The binder covers a patch of β-strands on the target, where hydrophobic side chains lie beside backbone groups available for hydrogen bonding. The target is a Mu-like prophage FluMu N-terminal domain-containing protein from Acetobacteraceae, and the binder is a 123-residue nanobody.

Target sequence: MDTPEGKENMENGKPDDAKTGTPPKPKPAAKVLGHVLTKGHSIKLHEGDTVITCAEPGFMRAGMKHPHMKVHPKGSLTEEQLKMLRAEPKISVIEIGG

Starting nanobody: EVQVVESGGGLVQPGGSLRLSCAASGFTFSSNKNSMAWYRQAPGNQHERVAIILIVNIVVYPDSVKGRFTISRDNAKNTGYLQMNSLKSEDTAVYYCARSENGNYVSEEDYYWGQGTQVTVSS

Structure prediction before any mutation:
Amino acid sequence: MDTPEGKENMENGKPDDAKTGTPPKPKPAAKVLGHVLTKGHSIKLHEGDTVITCAEPGFMRAGMKHPHMKVHPKGSLTEEQLKMLRAEPKISVIEIGG
Amino acid sequence: EVQVVESGGGLVQPGGSLRLSCAASGFTFSSNKNSMAWYRQAPGNQHERVAIILIVNIVVYPDSVKGRFTISRDNAKNTGYLQMNSLKSEDTAVYYCARSENGNYVSEEDYYWGQGTQVTVSS
Repeated sequence: MDTPEGKENMENGKPDDAKTGTPPKPKPAAKVLGHVLTKGHSIKLHEGDTVITCAEPGFMRAGMKHPHMKVHPKGSLTEEQLKMLRAEPKISVIEIGG
Repeated sequence: EVQVVESGGGLVQPGGSLRLSCAASGFTFSSNKNSMAWYRQAPGNQHERVAIILIVNIVVYPDSVKGRFTISRDNAKNTGYLQMNSLKSEDTAVYYCARSENGNYVSEEDYYWGQGTQVTVSS
């Protein structure tokens, strides 16, 4: 008859070893935010990724050719590259935070 | 002042469809700097983003709804939509529209939120 308040405790074995230490833990795997859909393609998007679009596919800027749209993994673009891309009218820099 | 109002929720059988609408005022969606997202929350769960549309009509969906939900917008009417097809009981939730004047960066703290509309998928 007693209705425990318990949401079941999640004692399922997690692959988390939070007990191992004081040192900073490795960065956890980036959270999947979903999929970007474009022209019959589906591209997985993680937290921290940057989506770069270009009005003129093939345009060169920041040391690379730009397709119409590309998902760049977190950390794959330098701050200098981002600064150059944000300043370029043909380029849109799209960031999706948490 | 900004207002965001959802509509179109209701009761539907599994496999059915609904179209949600998100009307805004005091906020112009026609700017290419705007974004809109749909979130849902079922009782006892954290909210979940189920669709977002960004500048240049970049759209993002999680695996749970990809292929079934379609986000769209009509900038002339300052209104966004969520077409939900092939609905499952797991889609039962309150659906919230979230709108931002920043289409290049998406953070929940920048959103204007609606009051929510209930979607119930049940036999």

All structures and outcomes here are computed predictions, untested by experiment. Numbering runs sequentially along each chain, without an antibody scheme.

At the start, the binder's CDR2 region pairs backbones with target His35 and Leu37, while CDR3 pairs with target Glu95 and Gly97. Each round mutates the parent sequence, meaning the best binder so far.

## Round 1

Should I expect Y111K to boost binding? Binder Tyr111, in CDR3, has no lasting contact with the target.

Prediction: No, expect about the same binding. Lysine also stays clear of the target, which probably explains why. The mutation is not kept.

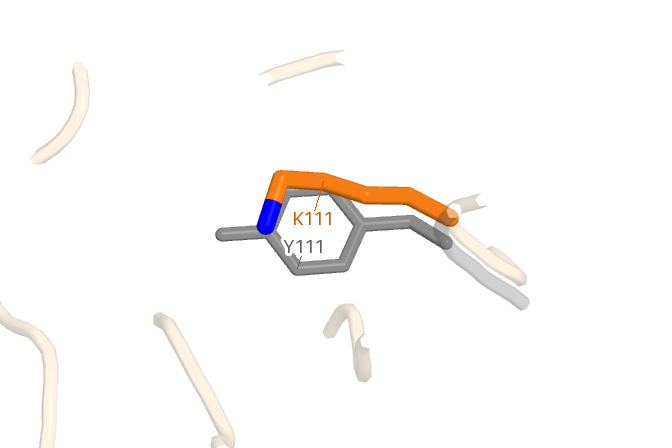
Y111K, with the old side chain gray and the new one orange; target residues, blue in other close-ups, are too distant to appear. Throughout, dashed lines are the polar contacts of just the one model drawn; the discussion ignores those that don't recur across predictions.

## Round 2

True or false: N57G/E101K/E108D/E109P changes predicted binding very little. None of these binder residues, Asn57 in CDR2 and the glutamates in CDR3, steadily touches the target.

Prediction: False; modelled binding deteriorates, and the variant cannot be placed reliably. Contacts do not explain this, though glycine and proline may alter loop shape. The parent sequence stays.

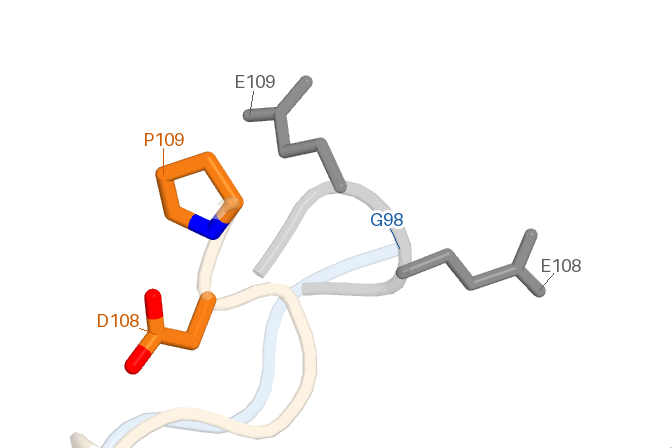
E108D and E109P overlaid on the parent pose, with target Gly98.

## Round 3

Does L54N/I55L/N104D/V106L improve complementarity at the interface? Binder Leu54 and Ile55 rest on target Ile94, and binder Leu54 and Val106 on target Ile96. Binder Asn104 and Val106 supply CDR3's backbone hydrogen bonds.

Prediction: No, binding is expected to worsen, and no dependable pose emerges. A polar asparagine may suit the isoleucines poorly, but no single mutation can be blamed. All are discarded.

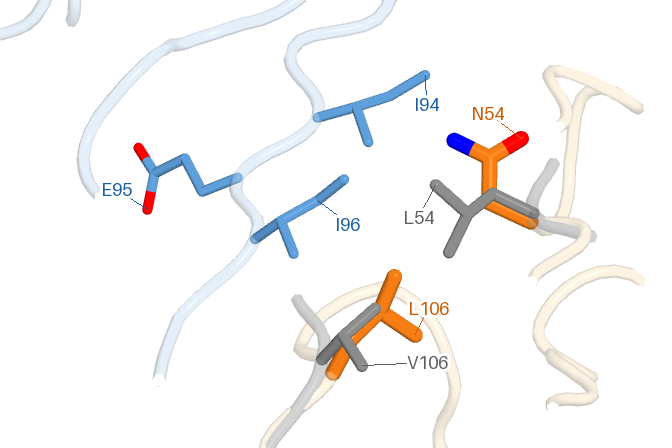
V106L and L54N overlaid on the parent pose, with target Ile94, Glu95 and Ile96.

## Round 4

Tell me plainly whether V60S/N104V/V106G helps or harms predicted binding. Binder Val60 nestles among target Gly34, His35, Val36 and Leu45, while the other two positions pair with target Glu95.

Prediction: It harms computed binding, leaves the pose uncertain and is dropped. Serine and glycine both remove hydrophobic surface, and glycine may also loosen the paired strand.

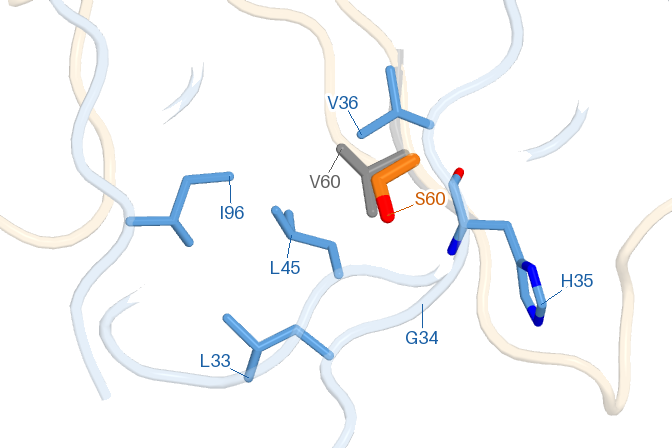
V60S overlaid on the parent pose, amid target Gly34, His35, Val36 and Leu45.

## Round 5

Would the L54H/V56S/N104F variant be expected to bind less well than the parent sequence? Binder Leu54 touches target Ile94 and Ile96, binder Val56 meets target Thr53, and binder Asn104 pairs with target Glu95.

Prediction: Yes, modelled binding is weaker, with no convincing placement. More polar CDR2 side chains or the bulky phenylalanine could be responsible. The parent sequence stands.

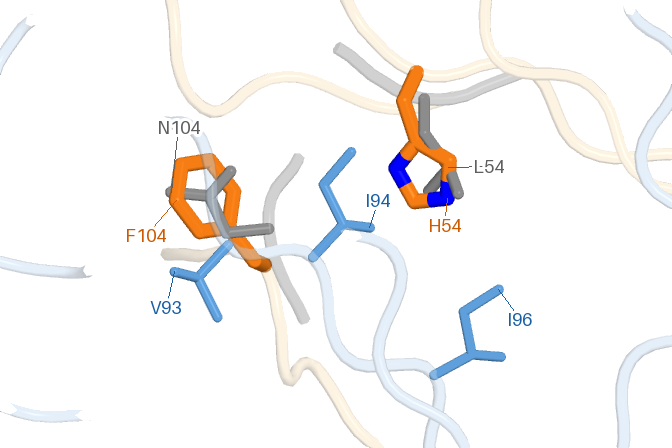
N104F and L54H overlaid on the parent pose, with target Val93, Ile94 and Ile96.

## Round 6

Should I expect N104W to boost binding? Binder Asn104 holds target Glu95 backbone to backbone.

Prediction: No, expect a decline and an unresolved pose. Although that bond needs no particular side chain, a large ring may hinder the loop from lying along the strand. Asparagine stays.

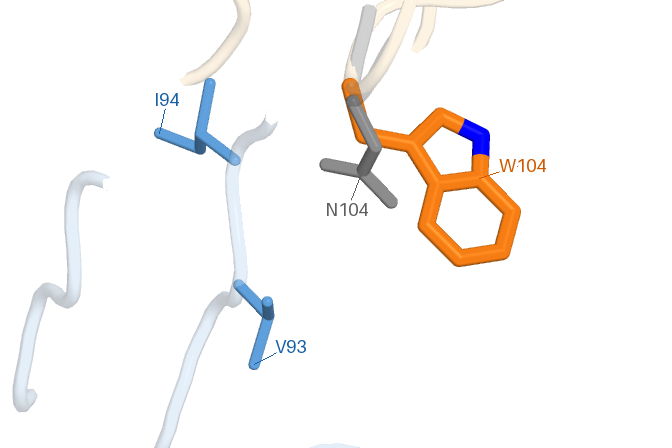
N104W overlaid on the parent pose, with target Val93 and Ile94.

## Round 7

True or false: Y105R/E108D/Y111K changes predicted binding very little. Binder Tyr105 lies against target Glu95, and the other two positions make no steady contact.

Prediction: False; modelled binding improves, and this becomes the parent sequence. Binder Arg105 still lies against target Glu95. As the pose shifts, binder Ile58 reaches target Ile94, while binder Val106 loses its bond to target Gly97. A positive charge beside the glutamate plausibly helps, but arginine's share is not isolated.

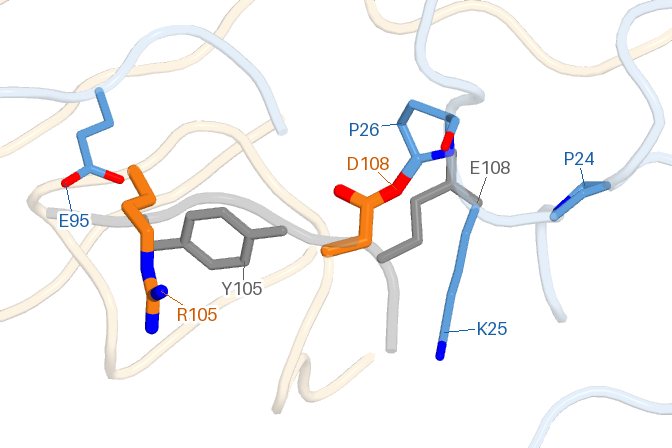
Y105R and E108D in the new pose, with target Pro24, Lys25, Pro26 and Glu95.

## Round 8

Does I55L/Y61R/D108S improve complementarity? Binder Ile55 touches target Ile94, and binder Tyr61 pairs with target His35 while covering target Leu37. Binder Asp108 has no regular partner.

Prediction: No, predicted binding worsens greatly, without a reliable pose, and the set is rejected. Putting a charge against the leucine is one possible cause.

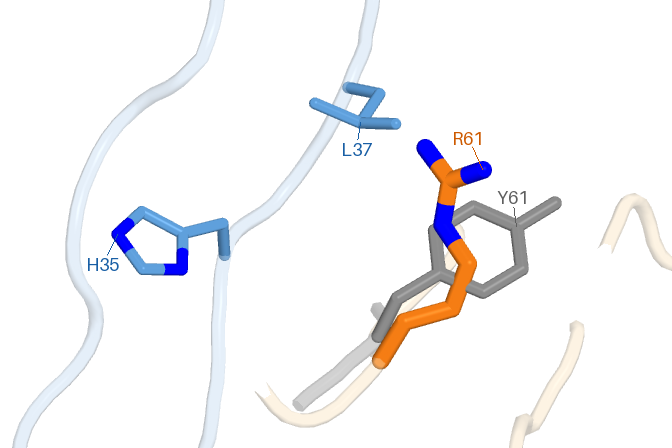
Y61R overlaid on the parent pose, with target His35 and Leu37.

## Round 9

Tell me plainly whether V56T helps or harms modelled binding. Binder Val56 now only grazes target Thr53, Ser92 and Ile94.

Prediction: It harms expected binding, and the placement becomes doubtful. Threonine has nearly valine's shape, so the likely cost is a hydroxyl where a nonpolar group suits better. Valine is retained.

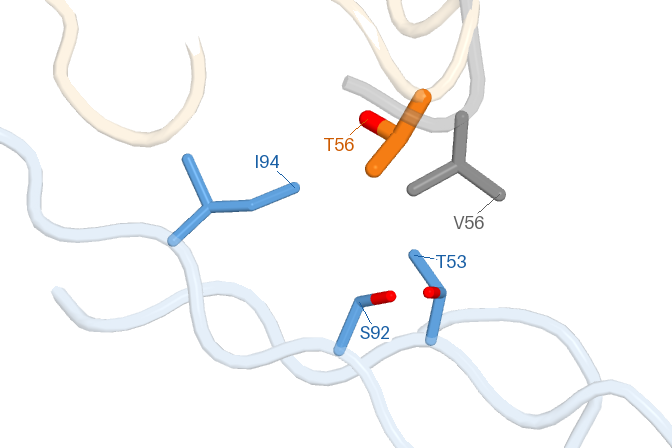
V56T beside target Thr53, Ser92 and Ile94.

## Round 10

Would the V106L variant be expected to bind less well than the parent sequence? Binder Val106 pairs with target Glu95 and leans on target Ile96.

Prediction: No, it is predicted to bind far better, and it is adopted. Leucine keeps both contacts and, in a shifted pose, restores the backbone bond to target Gly97. Binder Arg105 gains a salt bridge to target Glu95, and binder Asp63 settles against target His35. The longer side chain probably seats CDR3 better, a benefit unseen amid the other mutations of round 3.

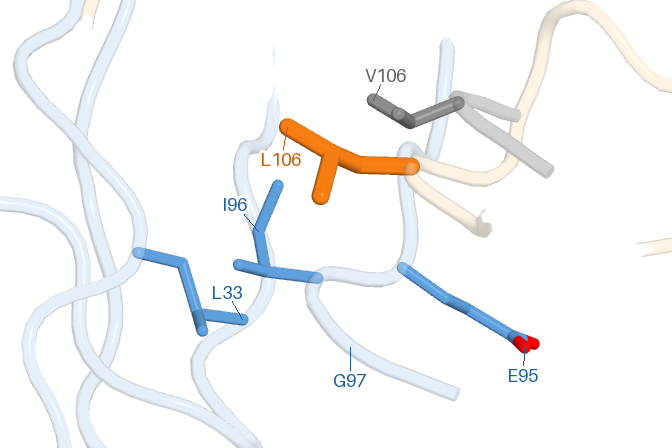
V106L with target Leu33, Glu95, Ile96 and Gly97.

## Round 11

Should I expect L54F to boost binding? Binder Leu54 now just brushes target Ile94.

Prediction: No, expect a steep decline. Phenylalanine contacts target Ile94 and Ile96, but the pose moves. Binder Leu106 loses target Ile96 and Gly97, and binder Asp63 no longer packs against target His35. The ring seems to win its place at CDR3's expense, and it is not kept.

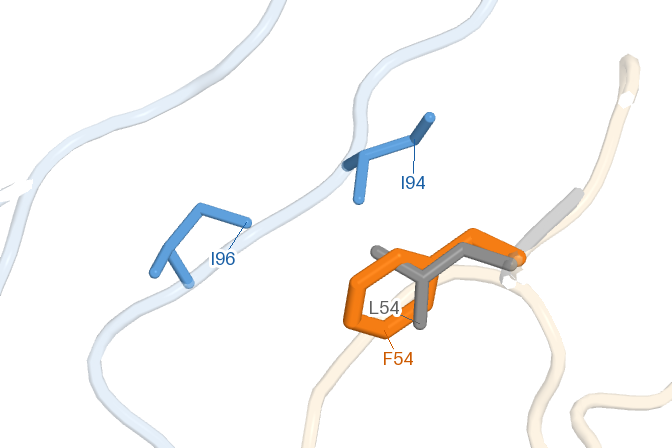
L54F beside target Ile94 and Ile96.

## Round 12

True or false: V59A changes predicted binding very little. Binder Val59, in CDR2, shares a backbone hydrogen bond with target Leu37.

Prediction: False; computed binding improves, and alanine is carried forward. The pose shifts, and that bond gives way to light contact with target His35, Val36 and Leu37. These contacts do not explain the gain.

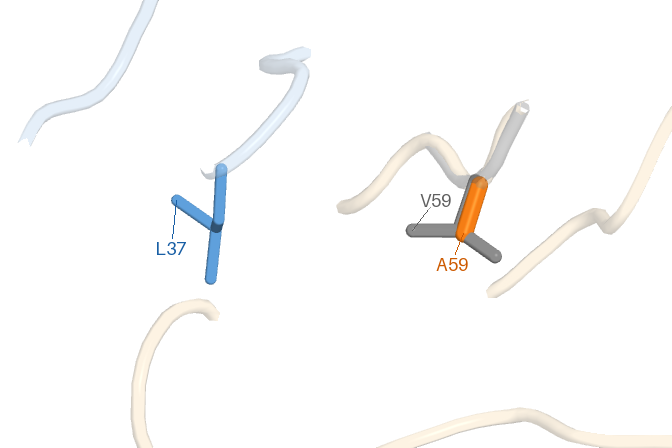
V59A beside target Leu37.

## Round 13

Does V56A/I58L/A59M/E109K improve complementarity? Binder Val56 skims target Thr53 and Ser92, and binder Ile58 rests on target Thr53 and Ile94. Binder Ala59 lightly meets the strand around target Val36, while binder Glu109 has no steady contact.

Prediction: Yes, modelled binding improves, giving a new parent sequence. Binder Ala56 sits against target Thr53, and binder Leu58 against target Val36, Val51 and Ile94. Binder Met59 makes only faint contact, and Lys109 none that lasts. Leucine's more hydrophobic surroundings may account for the gain, though the credit cannot be divided.

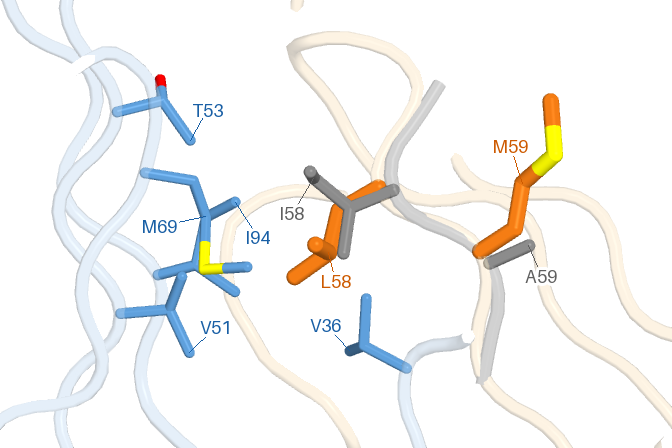
I58L and A59M with target Val36, Val51, Thr53, Met69 and Ile94.

## Round 14

Tell me plainly whether Y61M helps or harms computed binding. Binder Tyr61 bonds to the backbone of target His35 and covers target Leu37.

Prediction: It harms predicted binding severely, so tyrosine stays. Methionine keeps both contacts, and the shifted binder even gains others at target Leu33 and Leu37. However, binder Asp63 loses its packing against target His35, and binder Arg105 its bond to target Gly97. The rigid ring may help orient the whole interface.

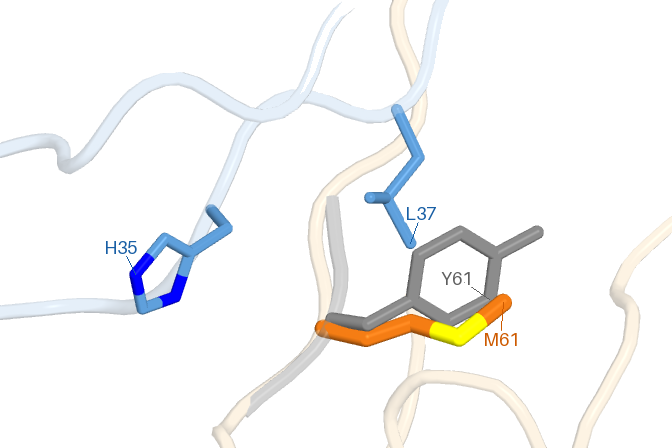
Y61M with target His35 and Leu37.

## Round 15

Is the R105W variant predicted to bind less well than the parent sequence? Binder Arg105 lies along target Glu95 and hydrogen bonds to the backbone of target Gly97.

Prediction: Yes, expect much weaker binding, so arginine remains. Tryptophan pairs backbones with target Glu95 and Gly97 and touches target Ile96, but binder Ala56 loses target Thr53 and binder Leu58 loses target Ile94. Lost charge complementarity and rearranged CDR2 packing may outweigh the new contacts.

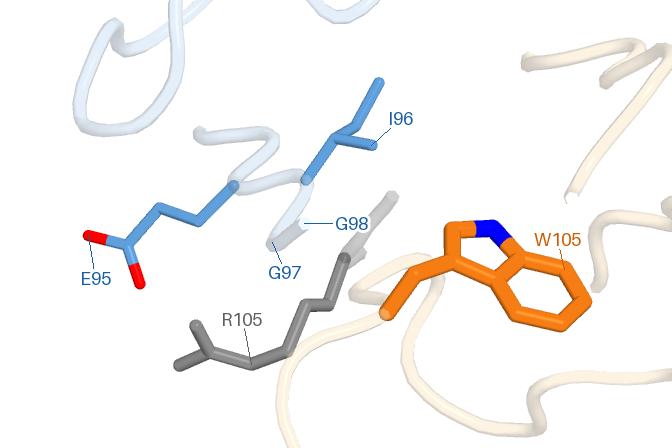
R105W with target Glu95, Ile96, Gly97 and Gly98.

## Round 16

Should I expect N57G/M59Q/N104G/K111L to boost binding? Binder Met59 grazes target His35 and Val36, and binder Asn104 pairs with target Glu95. The other two lack steady contacts.

Prediction: No, expect a large decline, and none is kept. Binder Gly104 preserves the pairing and binder Gln59 bonds to the backbone of target Leu37. Yet the pose shifts, costing binder Arg49, Leu58 and Asp63 contacts with target Leu33, Ile94 and His35, respectively. The glycines may make the loops too flexible.

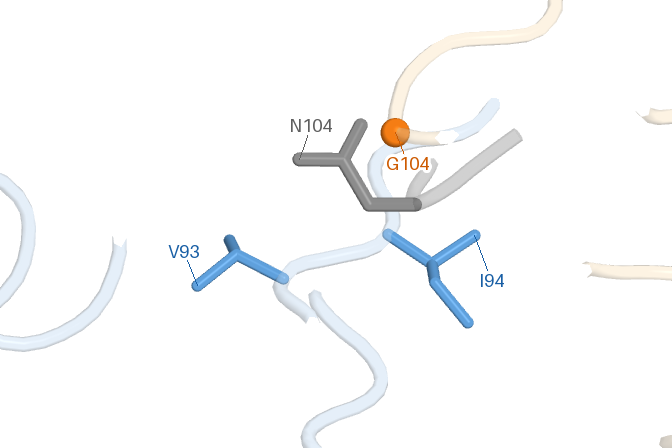
N104G in the new pose, with target Val93 and Ile94.

## Round 17

True or false: L54D/Y61F/R105S changes predicted binding very little. Binder Leu54 brushes target Ile94, binder Tyr61 holds target His35 and Leu37, and binder Arg105 engages target Glu95 and Gly97.

Prediction: False; computed binding deteriorates sharply, and the parent sequence stands. In a shifted pose, binder Asp54 hydrogen bonds to target Thr53 and Ser92, and binder Phe61 keeps tyrosine's contacts. Binder Ser105 loses touch with the target, and binder Ile55 and Ala56 leave their former partners. Removing arginine or placing a charge by target Ile94 could each be costly.

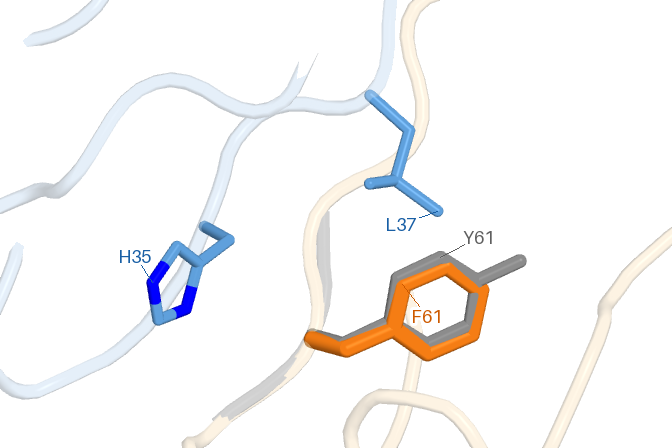
Y61F in the new pose, with target His35 and Leu37.

## What does this target want from a binder?

The best design comes from round 13 and is predicted to bind far better than the start, with a confidently modelled interface. It carries V56A/I58L/V59M/Y105R/V106L/E108D/E109K/Y111K.

Final sequence: EVQVVESGGGLVQPGGSLRLSCAASGFTFSSNKNSMAWYRQAPGNQHERVAIILIANLMVYPDSVKGRFTISRDNAKNTGYLQMNSLKSEDTAVYYCARSENGNRLSDKDKYWGQGTQVTVSS

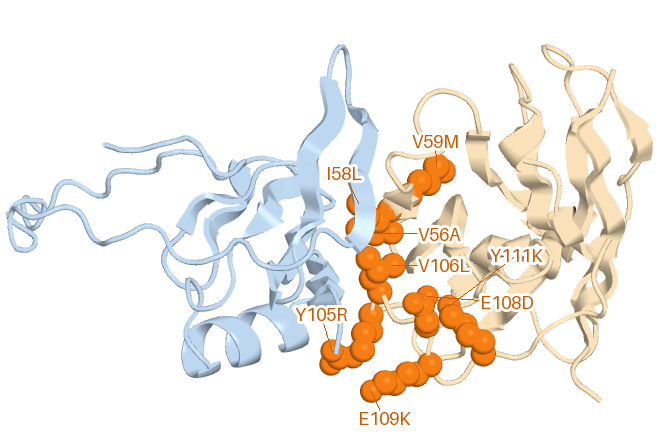
The final complex, with the target pale blue, the binder pale orange and side chains that differ from the start as orange spheres.

The predictions favor backbone pairing along two target strands, supported by moderately sized hydrophobic side chains. In the binder's CDR3, that means Leu106 against target Ile96, positively charged Arg105 beside target Glu95, and Asn104 continuing the pairing.

Around CDR2, they favor nonpolar Ile55, Ala56 and Leu58 over the target's Val36, Val51, Thr53 and Ile94. Compact Val60 and aromatic Tyr61 of the binder line the target strand from Gly34 to Leu37. Framework Arg49, Asp63 and Lys66 add hydrogen bonds to target Leu33, His35 and Ser42, respectively.

They disfavor phenylalanine at binder position 54, tryptophan at 104 or 105, threonine at 56 and methionine at 61. Added loop glycines also fare poorly, though they appear only alongside other mutations. A new local contact seems worth having only when the rest of the interface stays seated.